Notebook: a nanobody against a SnoaL-like domain-containing protein from Streptomyces

Target, the SnoaL-like domain-containing protein: MTVPTSREVLEGFLSALQAHGARQAFERYAVEDYVQHNPNAGKGREGAIAYLEEEAAKGGRATVKRIIGDGEMVALHLHMEFADGSPDLAIVDIWRVENGKLVEHWGVAQEISKASVSAMF
Binder, the starting nanobody: QVQLVESGGGLVQAGGSLRLSCAASGFTSNILMTRWYRQAPGKEREWVAAIFIASGNTYYADSVKGRFTISRDNAKNTVYLQMNSLKPEDTAVYYCNVLTFSAAFGFGQYWGQGTQVTVSA

The two are predicted to dock like this:
């Protein structure tokens, strides 16, 4: 069996996240010294788990729009809806993948404007 | 050290007005959006209003539209909630919430400690 692509790793992670929650998904698909470029998250994989469990407890829906993989990098484009009714966001999550594991993460977010002349997705 | 400090709460009669402030300090990432939430005794925390920093666009929950106005003073790094035509049902602890974004540090979320608003009949 060959080494999974960065896209396959992300898809497995997202499937595990949906089915089993953040801890099991990160423990299966991310390295212990996982680097998160979010200043609210604690260090390593444990910090990322804690952060995402806190966000998940608030509710809401993330709808995948696109996944783009290229070599070791993979990006996820998603629509974030908050259960509390606050304004939606368009989010791109970017990961670096090594040896079938998520090792580093970045994110960007954008307002979904009602005044946009084009659809945001 | 990132801090959000709410102020301006108090006791007011129905029909009155209050202006809440959320003073931010210690942020090194760009603020994407500042939100106000409130929590009445025995109820879940609910979203009230939001302002996107780049666009200046504002958004409101239906229950406060036309009565509350969110605004920002960039020189003071402070966001305000002007609350007019207050009703007893507006009684709650009000919390300010900041979402940050940075290409280097990712997506972050911060909460203040809250300020009490009490509206008497």
């Amino acid at each position: 069996m060959t080494v999974p692509t960065s896209r396959e790793v992300l898809e497995g992670f997202l499937s595990a996240l949906q089915a089993h929650g953040a801890r099991q998904a990160f423990e299966r698909y991310a390295v212990e010294d996982y680097v998160q470029h979010n200043p609210n998250a604690g260090k390593g994989r444990e910090g990322a788990i804690a952060y995402l469990e806190e966000e998940a407890a608030k509710g809401g829906r993330a709808t995948v729009k696109r996944i783009i993989g290229d070599g070791e990098m993979v990006a996820l484009h998603l629509h974030m809806e908050f259960a509390d009714g606050s304004p939606d966001l368009a989010i791109v999550d970017i990961w670096r993948v090594e040896n079938g594991k998520l090792v580093e993460h970045w994110g960007v977010a954008q307002e979904i404007s009602k005044a946009s002349v084009s659809a945001m997705f | 050290q990132v801090q959000l400090v709410e102020s301006g709460g108090g006791l007011v009669q129905a029909g009155g007005s209050l202006r809440l402030s959320c003073a931010a300090s210690g942020f090194t990432s760009n603020i994407l959006m500042t939100r106000w939430y409130r929590q009445a005794p025995g109820k879940e925390r609910e979203w009230v209003a939001a302002i996107f920093i780049a666009s200046g666009n504002t958004y409101y929950a239906d229950s406060v539209k036309g009565r509350f106005t969110i605004s920002r003073d960039n020189a003071k790094n402070t966001v305000y909630l002007q609350m007019n035509s207050l009703k007893p049902e507006d009684t709650a602890v009000y919390y300010c919430n900041v979402l940050t974004f940075s290409a280097a540090f990712g997506f972050g979320q911060y909460w203040g400690q809250g300020t009490q608003v009490t509206v008497s009949a």

Both chains were numbered sequentially from their first residue, so the nanobody numbers follow no antibody scheme. Every structure and outcome here was computed; the verdicts reflect how good an interface looked in prediction, and no experiment stands behind them.

The site on the target combined a greasy pocket with a polar rim. Phe13, Leu17, Leu52, Ala62, Leu78, Met80, Ile91 and Trp95 lined the pocket, with the acidic Asp93 among them. Around it lay the loop from Gln36 to Ala41, the turn from Phe82 to Asp88, the strand residues His105 to Gln110, and Glu111 to Lys114.

The first mutant was A103G, in CDR3. Scored against the target, it showed a large gain in predicted affinity and became the parent sequence. The starting nanobody had no confidently predicted pose, so there were no old contacts to compare. In the new model Gly103 made only slight contact with the target's Asn38, His105 and Gly107. Glycine's flexibility may have helped the loop settle, though this is an inference.

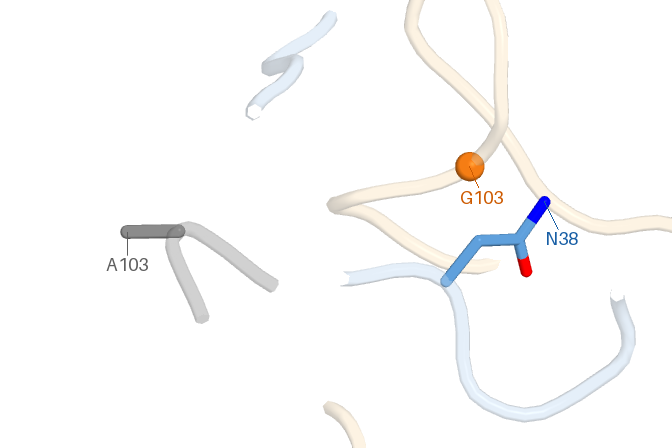
A103G with the old binder laid onto the new pose, near target Asn38; old side chain gray, new one orange, target residues blue. These views use one predicted model apiece and draw its polar contacts as dashes; the text counts only contacts that most of the models share.

Next came A104G, one position along in CDR3. With this mutation, recognition of the target was predicted to continue essentially unaltered, and the parent sequence stayed. Ala104 had rested against the target's Tyr51; Gly104 instead formed a backbone hydrogen bond to Asp93. Nearby, Phe107 gained contact with Ala109, while Phe105 lost its packing on Asp93. These exchanges may simply have balanced.

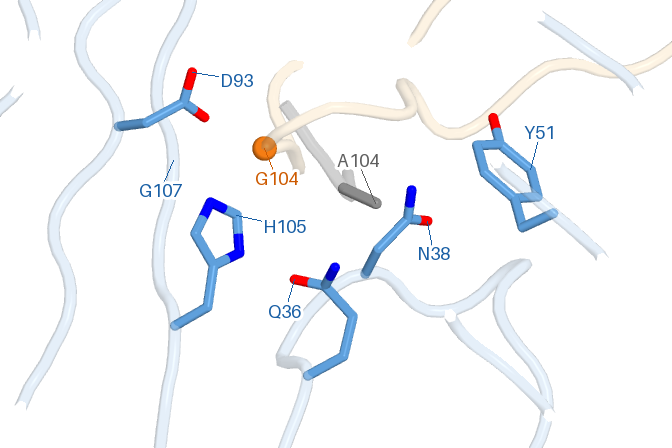
A104G, with target residues Gln36, Asn38, Tyr51, Asp93, His105 and Gly107.

The double mutant A104F/G106S changed two CDR3 positions. In prediction it seemed favorable to binding, a plain improvement, and it became the parent sequence. Phe104 packed on the target's Ala62, Leu78, Met80 and Ile91, with backbone hydrogen bonds to Tyr51 and Asp93. Ser106 exchanged glycine's backbone bond to Asp93 for one to Asn38, and also touched Gln36. A large aromatic ring plausibly suited the greasy pocket, but the two mutations were not separated.

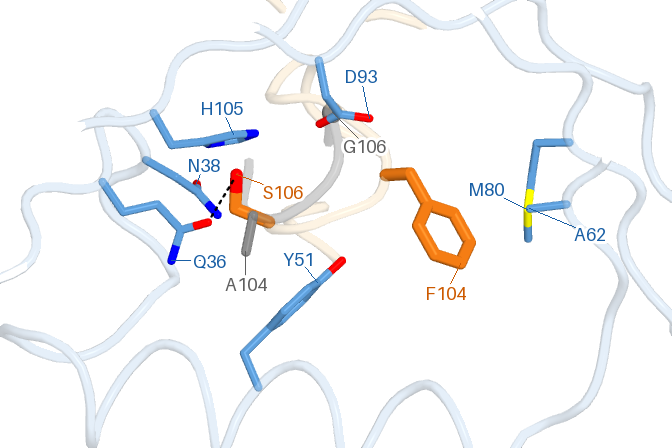
A104F/G106S with the old binder laid onto the new pose, near target Gln36, Asn38, Tyr51, Ala62, Met80, Asp93 and His105.

Y59M/F105Y paired a CDR2 mutation with one in CDR3. In silico, it should lower affinity for the target by a large margin, so the parent sequence stayed. Tyr59 had contacted the target's Pro87 and Glu111, with a hydrogen bond to the latter; Met59 kept only Pro87. Phe105 had packed on Phe13, Leu17, Leu52, Asp93 and Trp95, whereas Tyr105 met only Leu52 and Met80 and lost the backbone bond to Asp93. The added hydroxyl may have fitted poorly among greasy residues, though either mutation could have done the damage.

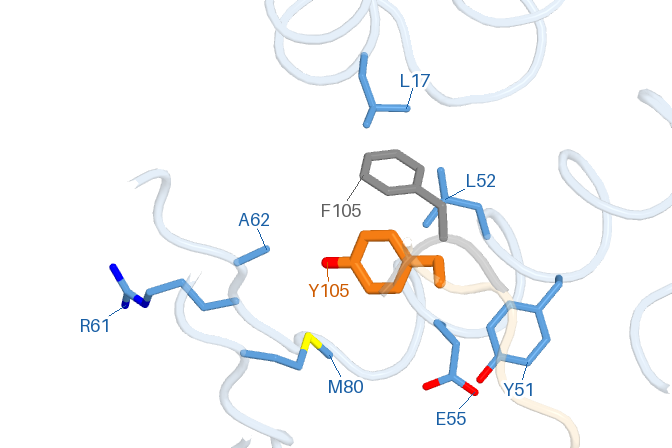
The F105Y part of the double mutant, with target residues Leu17, Tyr51, Leu52, Glu55, Arg61, Ala62 and Met80.

F101S removed an aromatic ring from CDR3. For binding to the target, it was predicted to be beneficial, a plain gain, and it entered the parent sequence. Phe101 had packed on the target's Gly107, Val108 and Ala109. Ser101 gave that up for a side-chain hydrogen bond to the backbone of Ala109. A small polar residue perhaps suited this exposed strand backbone better than a bulky ring.

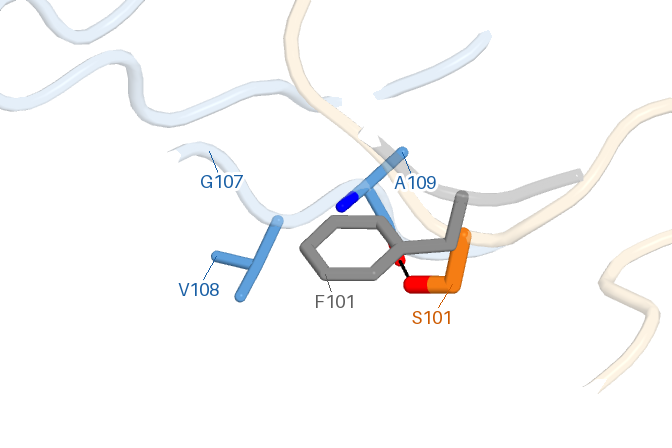
F101S, with target residues Gly107, Val108 and Ala109.

G108L placed a greasy side chain late in CDR3. Scored against the target, this mutant showed no real change in predicted affinity, and the parent sequence stayed. Gly108 had only grazed the target's Asn38 and Asn40; Leu108 packed on both. Leucine could offer these polar residues no side-chain hydrogen bond, which may be why the added contact bought nothing.

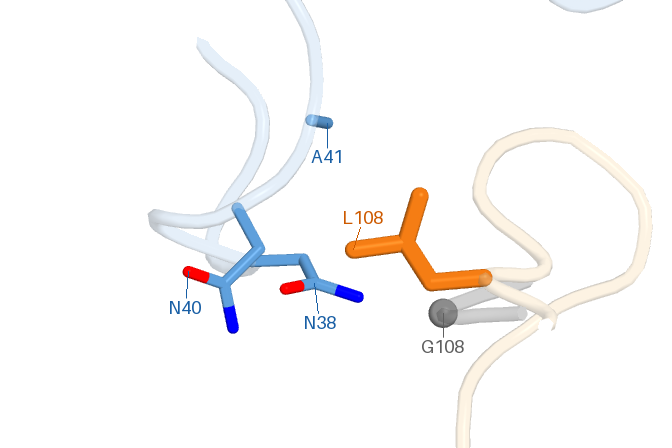
G108L, with target residues Asn38, Asn40 and Ala41.

G108N/Y110N returned to position 108 and changed 110 as well. With both mutations made, recognition of the target was predicted to improve plainly, and the pair was carried into the parent sequence. Asn108 packed on the target's Asn38 and Pro39 and hydrogen-bonded to Asn40. Asn110 replaced tyrosine's packing on Asn40 with another hydrogen bond. Polar side chains appeared to match this polar loop, although the pair was judged only together.

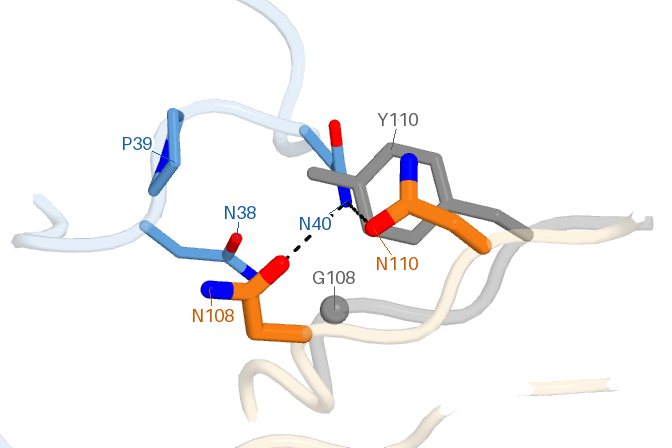
G108N/Y110N, with target residues Asn38, Pro39 and Asn40.

F105W enlarged the aromatic residue in the pocket. In prediction it seemed strongly unfavorable to binding, and the parent sequence stayed. Trp105 kept contact with the target's Leu17, Leu52, Trp95 and His105, but lost Phe13 and both the packing and the backbone bond to Asp93. Ser101's bond to Ala109 and Phe104's to Tyr51 also vanished. The bigger side chain was probably too large for the space.

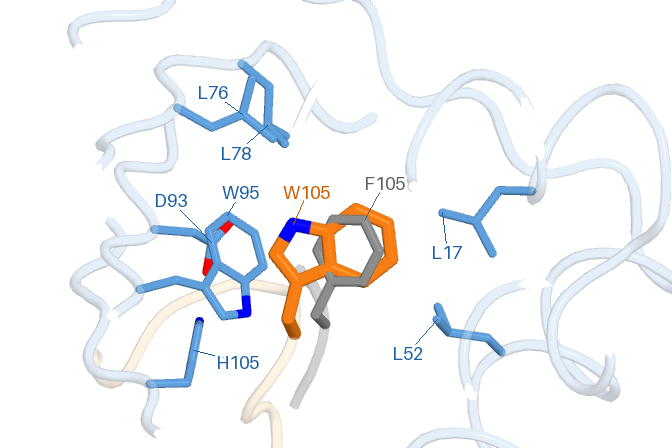
F105W, with target residues Leu17, Leu52, Leu76, Leu78, Asp93, Trp95 and His105.

F105Y/Q109H tested tyrosine again, beside a second CDR3 mutation. In silico, it should lower affinity for the target, a plain loss, and the parent sequence stayed. Tyr105 touched the target's Tyr51, Leu52, Asp93 and His105 but missed Phe13, Leu17 and Trp95, and the backbone bond to Asp93 was gone. His109 lost glutamine's backbone bond to Asn40. A polar hydroxyl in a greasy pocket is one likely cost, but the shares of the two mutations remained unknown.

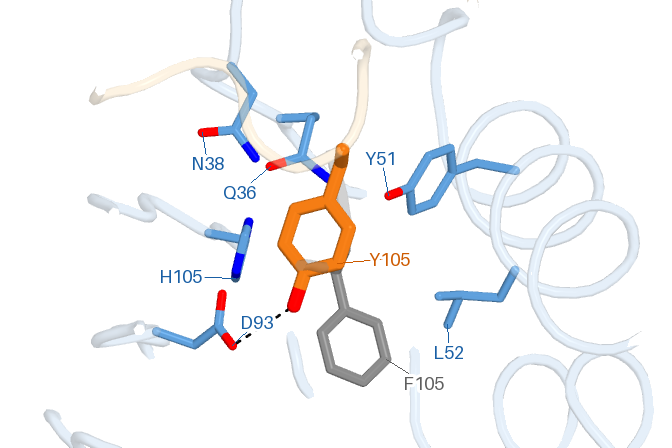
F105Y from the double mutant, with the old binder laid onto the new pose, near target Gln36, Asn38, Tyr51, Leu52, Asp93 and His105.

Y59R put a positive charge in CDR2. For binding to the target, it was predicted to be inconsequential, and the parent sequence stayed. Tyr59 had packed on the target's Pro87 and Lys114 and hydrogen-bonded to Glu111; Arg59 kept only Pro87. The lost contacts apparently contributed little.

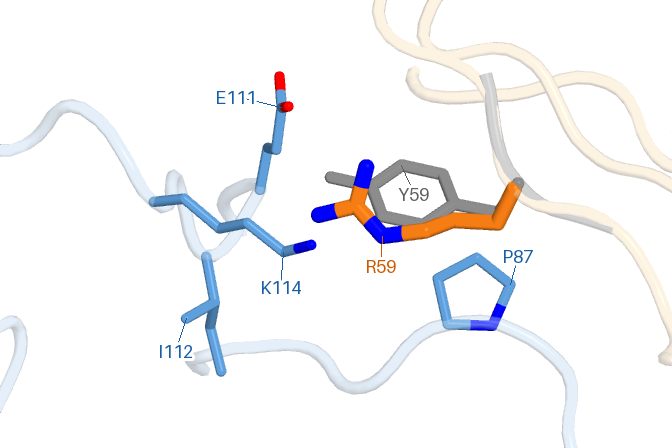
Y59R, with target residues Pro87, Glu111, Ile112 and Lys114.

F52L shrank another CDR2 side chain. Scored against the target, this mutant showed a large loss in predicted affinity, and the parent sequence stayed. Phe52 had packed on the target's Pro87, Leu89 and Glu111; Leu52 held only Glu111. Ser101 also lost its bond to Ala109. The smaller, non-aromatic side chain probably covered too little of the greasy surface.

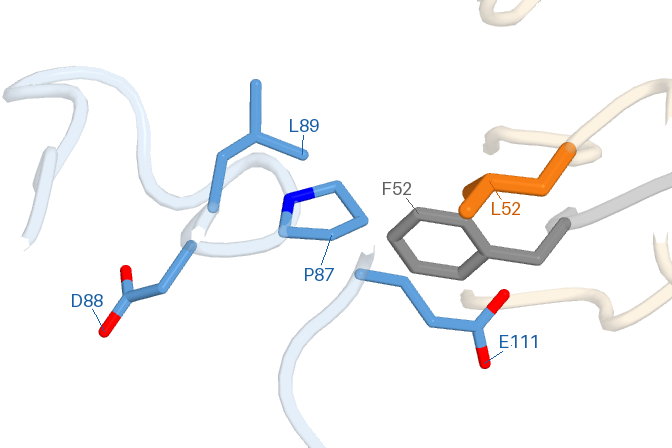
F52L, with target residues Pro87, Asp88, Leu89 and Glu111.

G103R/F107I changed two CDR3 positions. With both made, recognition of the target was predicted to deteriorate sharply, and the parent sequence stayed. Arg103 packed on the target's His37, where Gly103 had made only light contacts elsewhere. Ile107 kept the backbone bond to Tyr51 but lost the one to Asn38, along with packing on Tyr51, Met80 and Ile91. Losing an aromatic ring may have hurt, but so may the bulky charge at 103.

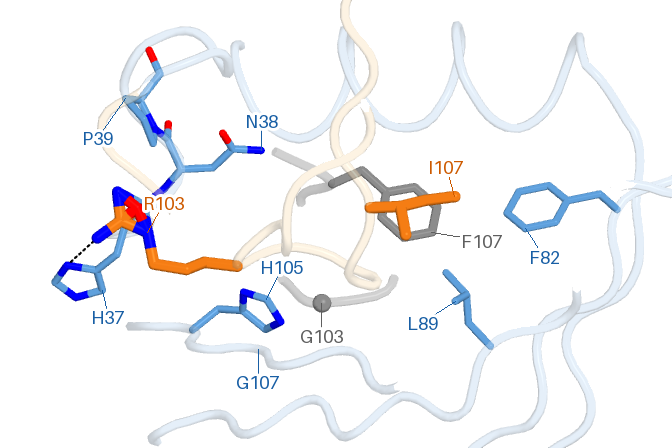
G103R/F107I, with target residues His37, Asn38, Pro39, Phe82, Leu89, His105 and Gly107.

F105L/N108E altered the pocket residue and the polar one at 108. In prediction the pair seemed strongly unfavorable to binding, and the parent sequence stayed. Leu105 still packed on the target's Phe13, Leu52 and Trp95, but lost Leu17, His105 and all contact with Asp93. Glu108 packed on Asn40 without asparagine's hydrogen bond. Leucine probably filled the pocket less well than phenylalanine; the cost of Glu108 could not be separated.

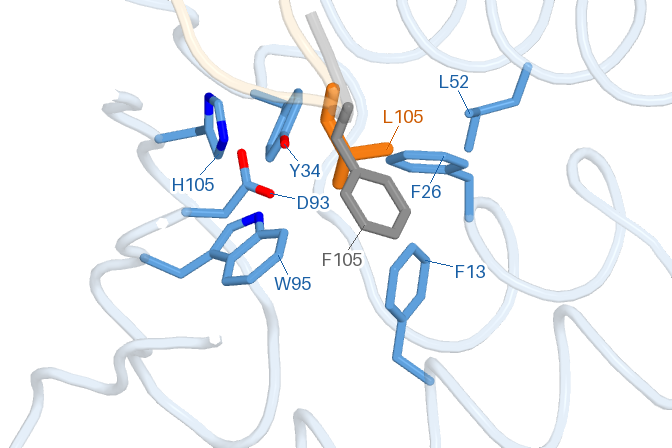
The F105L part of the double mutant, with target residues Phe13, Phe26, Tyr34, Leu52, Asp93, Trp95 and His105.

T100K introduced a lysine near the start of CDR3. In silico, it should raise affinity for the target by a large margin, and it joined the parent sequence. Neither Thr100 nor Lys100 held a steady contact with the target. Elsewhere, Gln1 gained packing on Pro39, Phe104 on Glu55, and Ser106 a side-chain hydrogen bond to Asn38. These small shifts did not explain so large a gain.

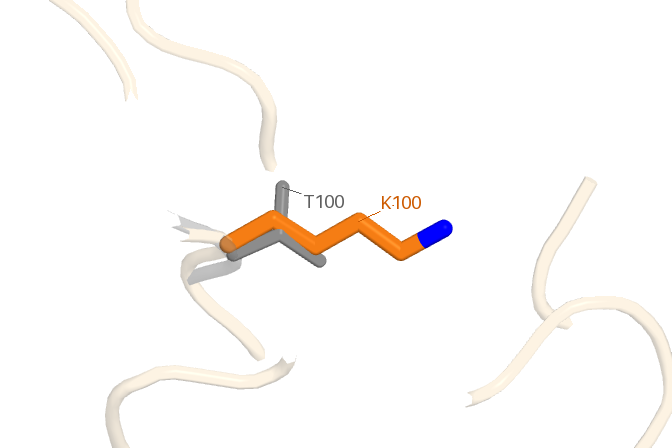
T100K, with no target residue close enough to be drawn.

S102L was the last mutant, also in CDR3. For binding to the target, it was predicted to be harmful, by a large margin, and the parent sequence stayed. Ser102 had lightly touched the target's Ile91, Gly107, Val108 and Ala109; Leu102 packed on Asn38 instead. Phe104 lost its backbone bond to Tyr51, and Leu32 its contact with Gln110. The larger greasy side chain probably disturbed a tight part of the loop.

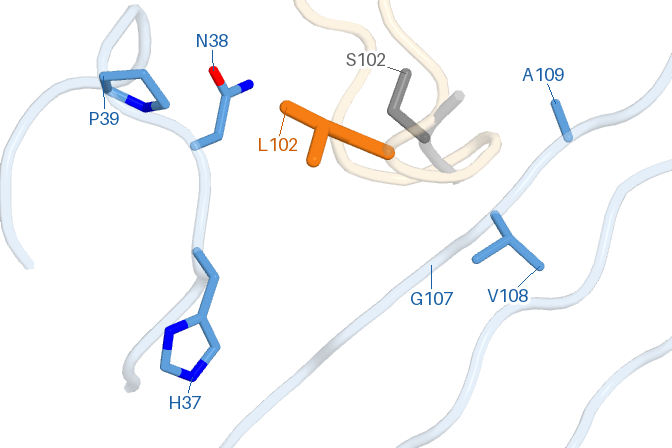
S102L, with target residues His37, Asn38, Pro39, Gly107, Val108 and Ala109.

The overall best was therefore the T100K mutant, which also carried F101S, A103G, A104F, G106S, G108N and Y110N: QVQLVESGGGLVQAGGSLRLSCAASGFTSNILMTRWYRQAPGKEREWVAAIFIASGNTYYADSVKGRFTISRDNAKNTVYLQMNSLKPEDTAVYYCNVLKSSGFFSFNQNWGQGTQVTVSA

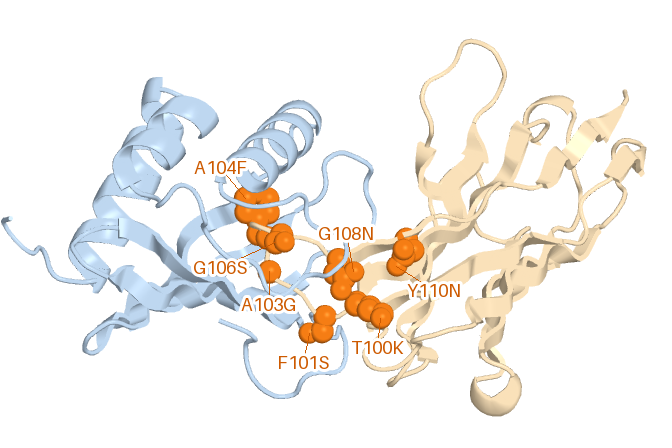
The whole final complex, target pale blue and binder pale orange, with side chains that differ from the start as orange spheres.

For this target, the predictions favored an aromatic core in the binder. Phenylalanine was preferred at 105: tryptophan alone was much worse, while tyrosine and leucine lost only in company with other mutations. Phe52 was also worth keeping, since leucine cost much. Phe104 and Phe107 filled the pocket too, though their evidence came from paired mutations. Around this core, small residues were favored: serine at 101 and 102, and glycine at 103, where arginine was tried only alongside F107I. Toward the target's Asn38 to Asn40 loop, polar side chains looked best, with serine at 106 and asparagine at 108 and 110, again judged in pairs. Position 59 tolerated arginine. Lys100 was strongly favored for reasons the contacts did not show. The predictions advised against resizing Phe105, trimming Phe52 or placing a bulky greasy residue at 102.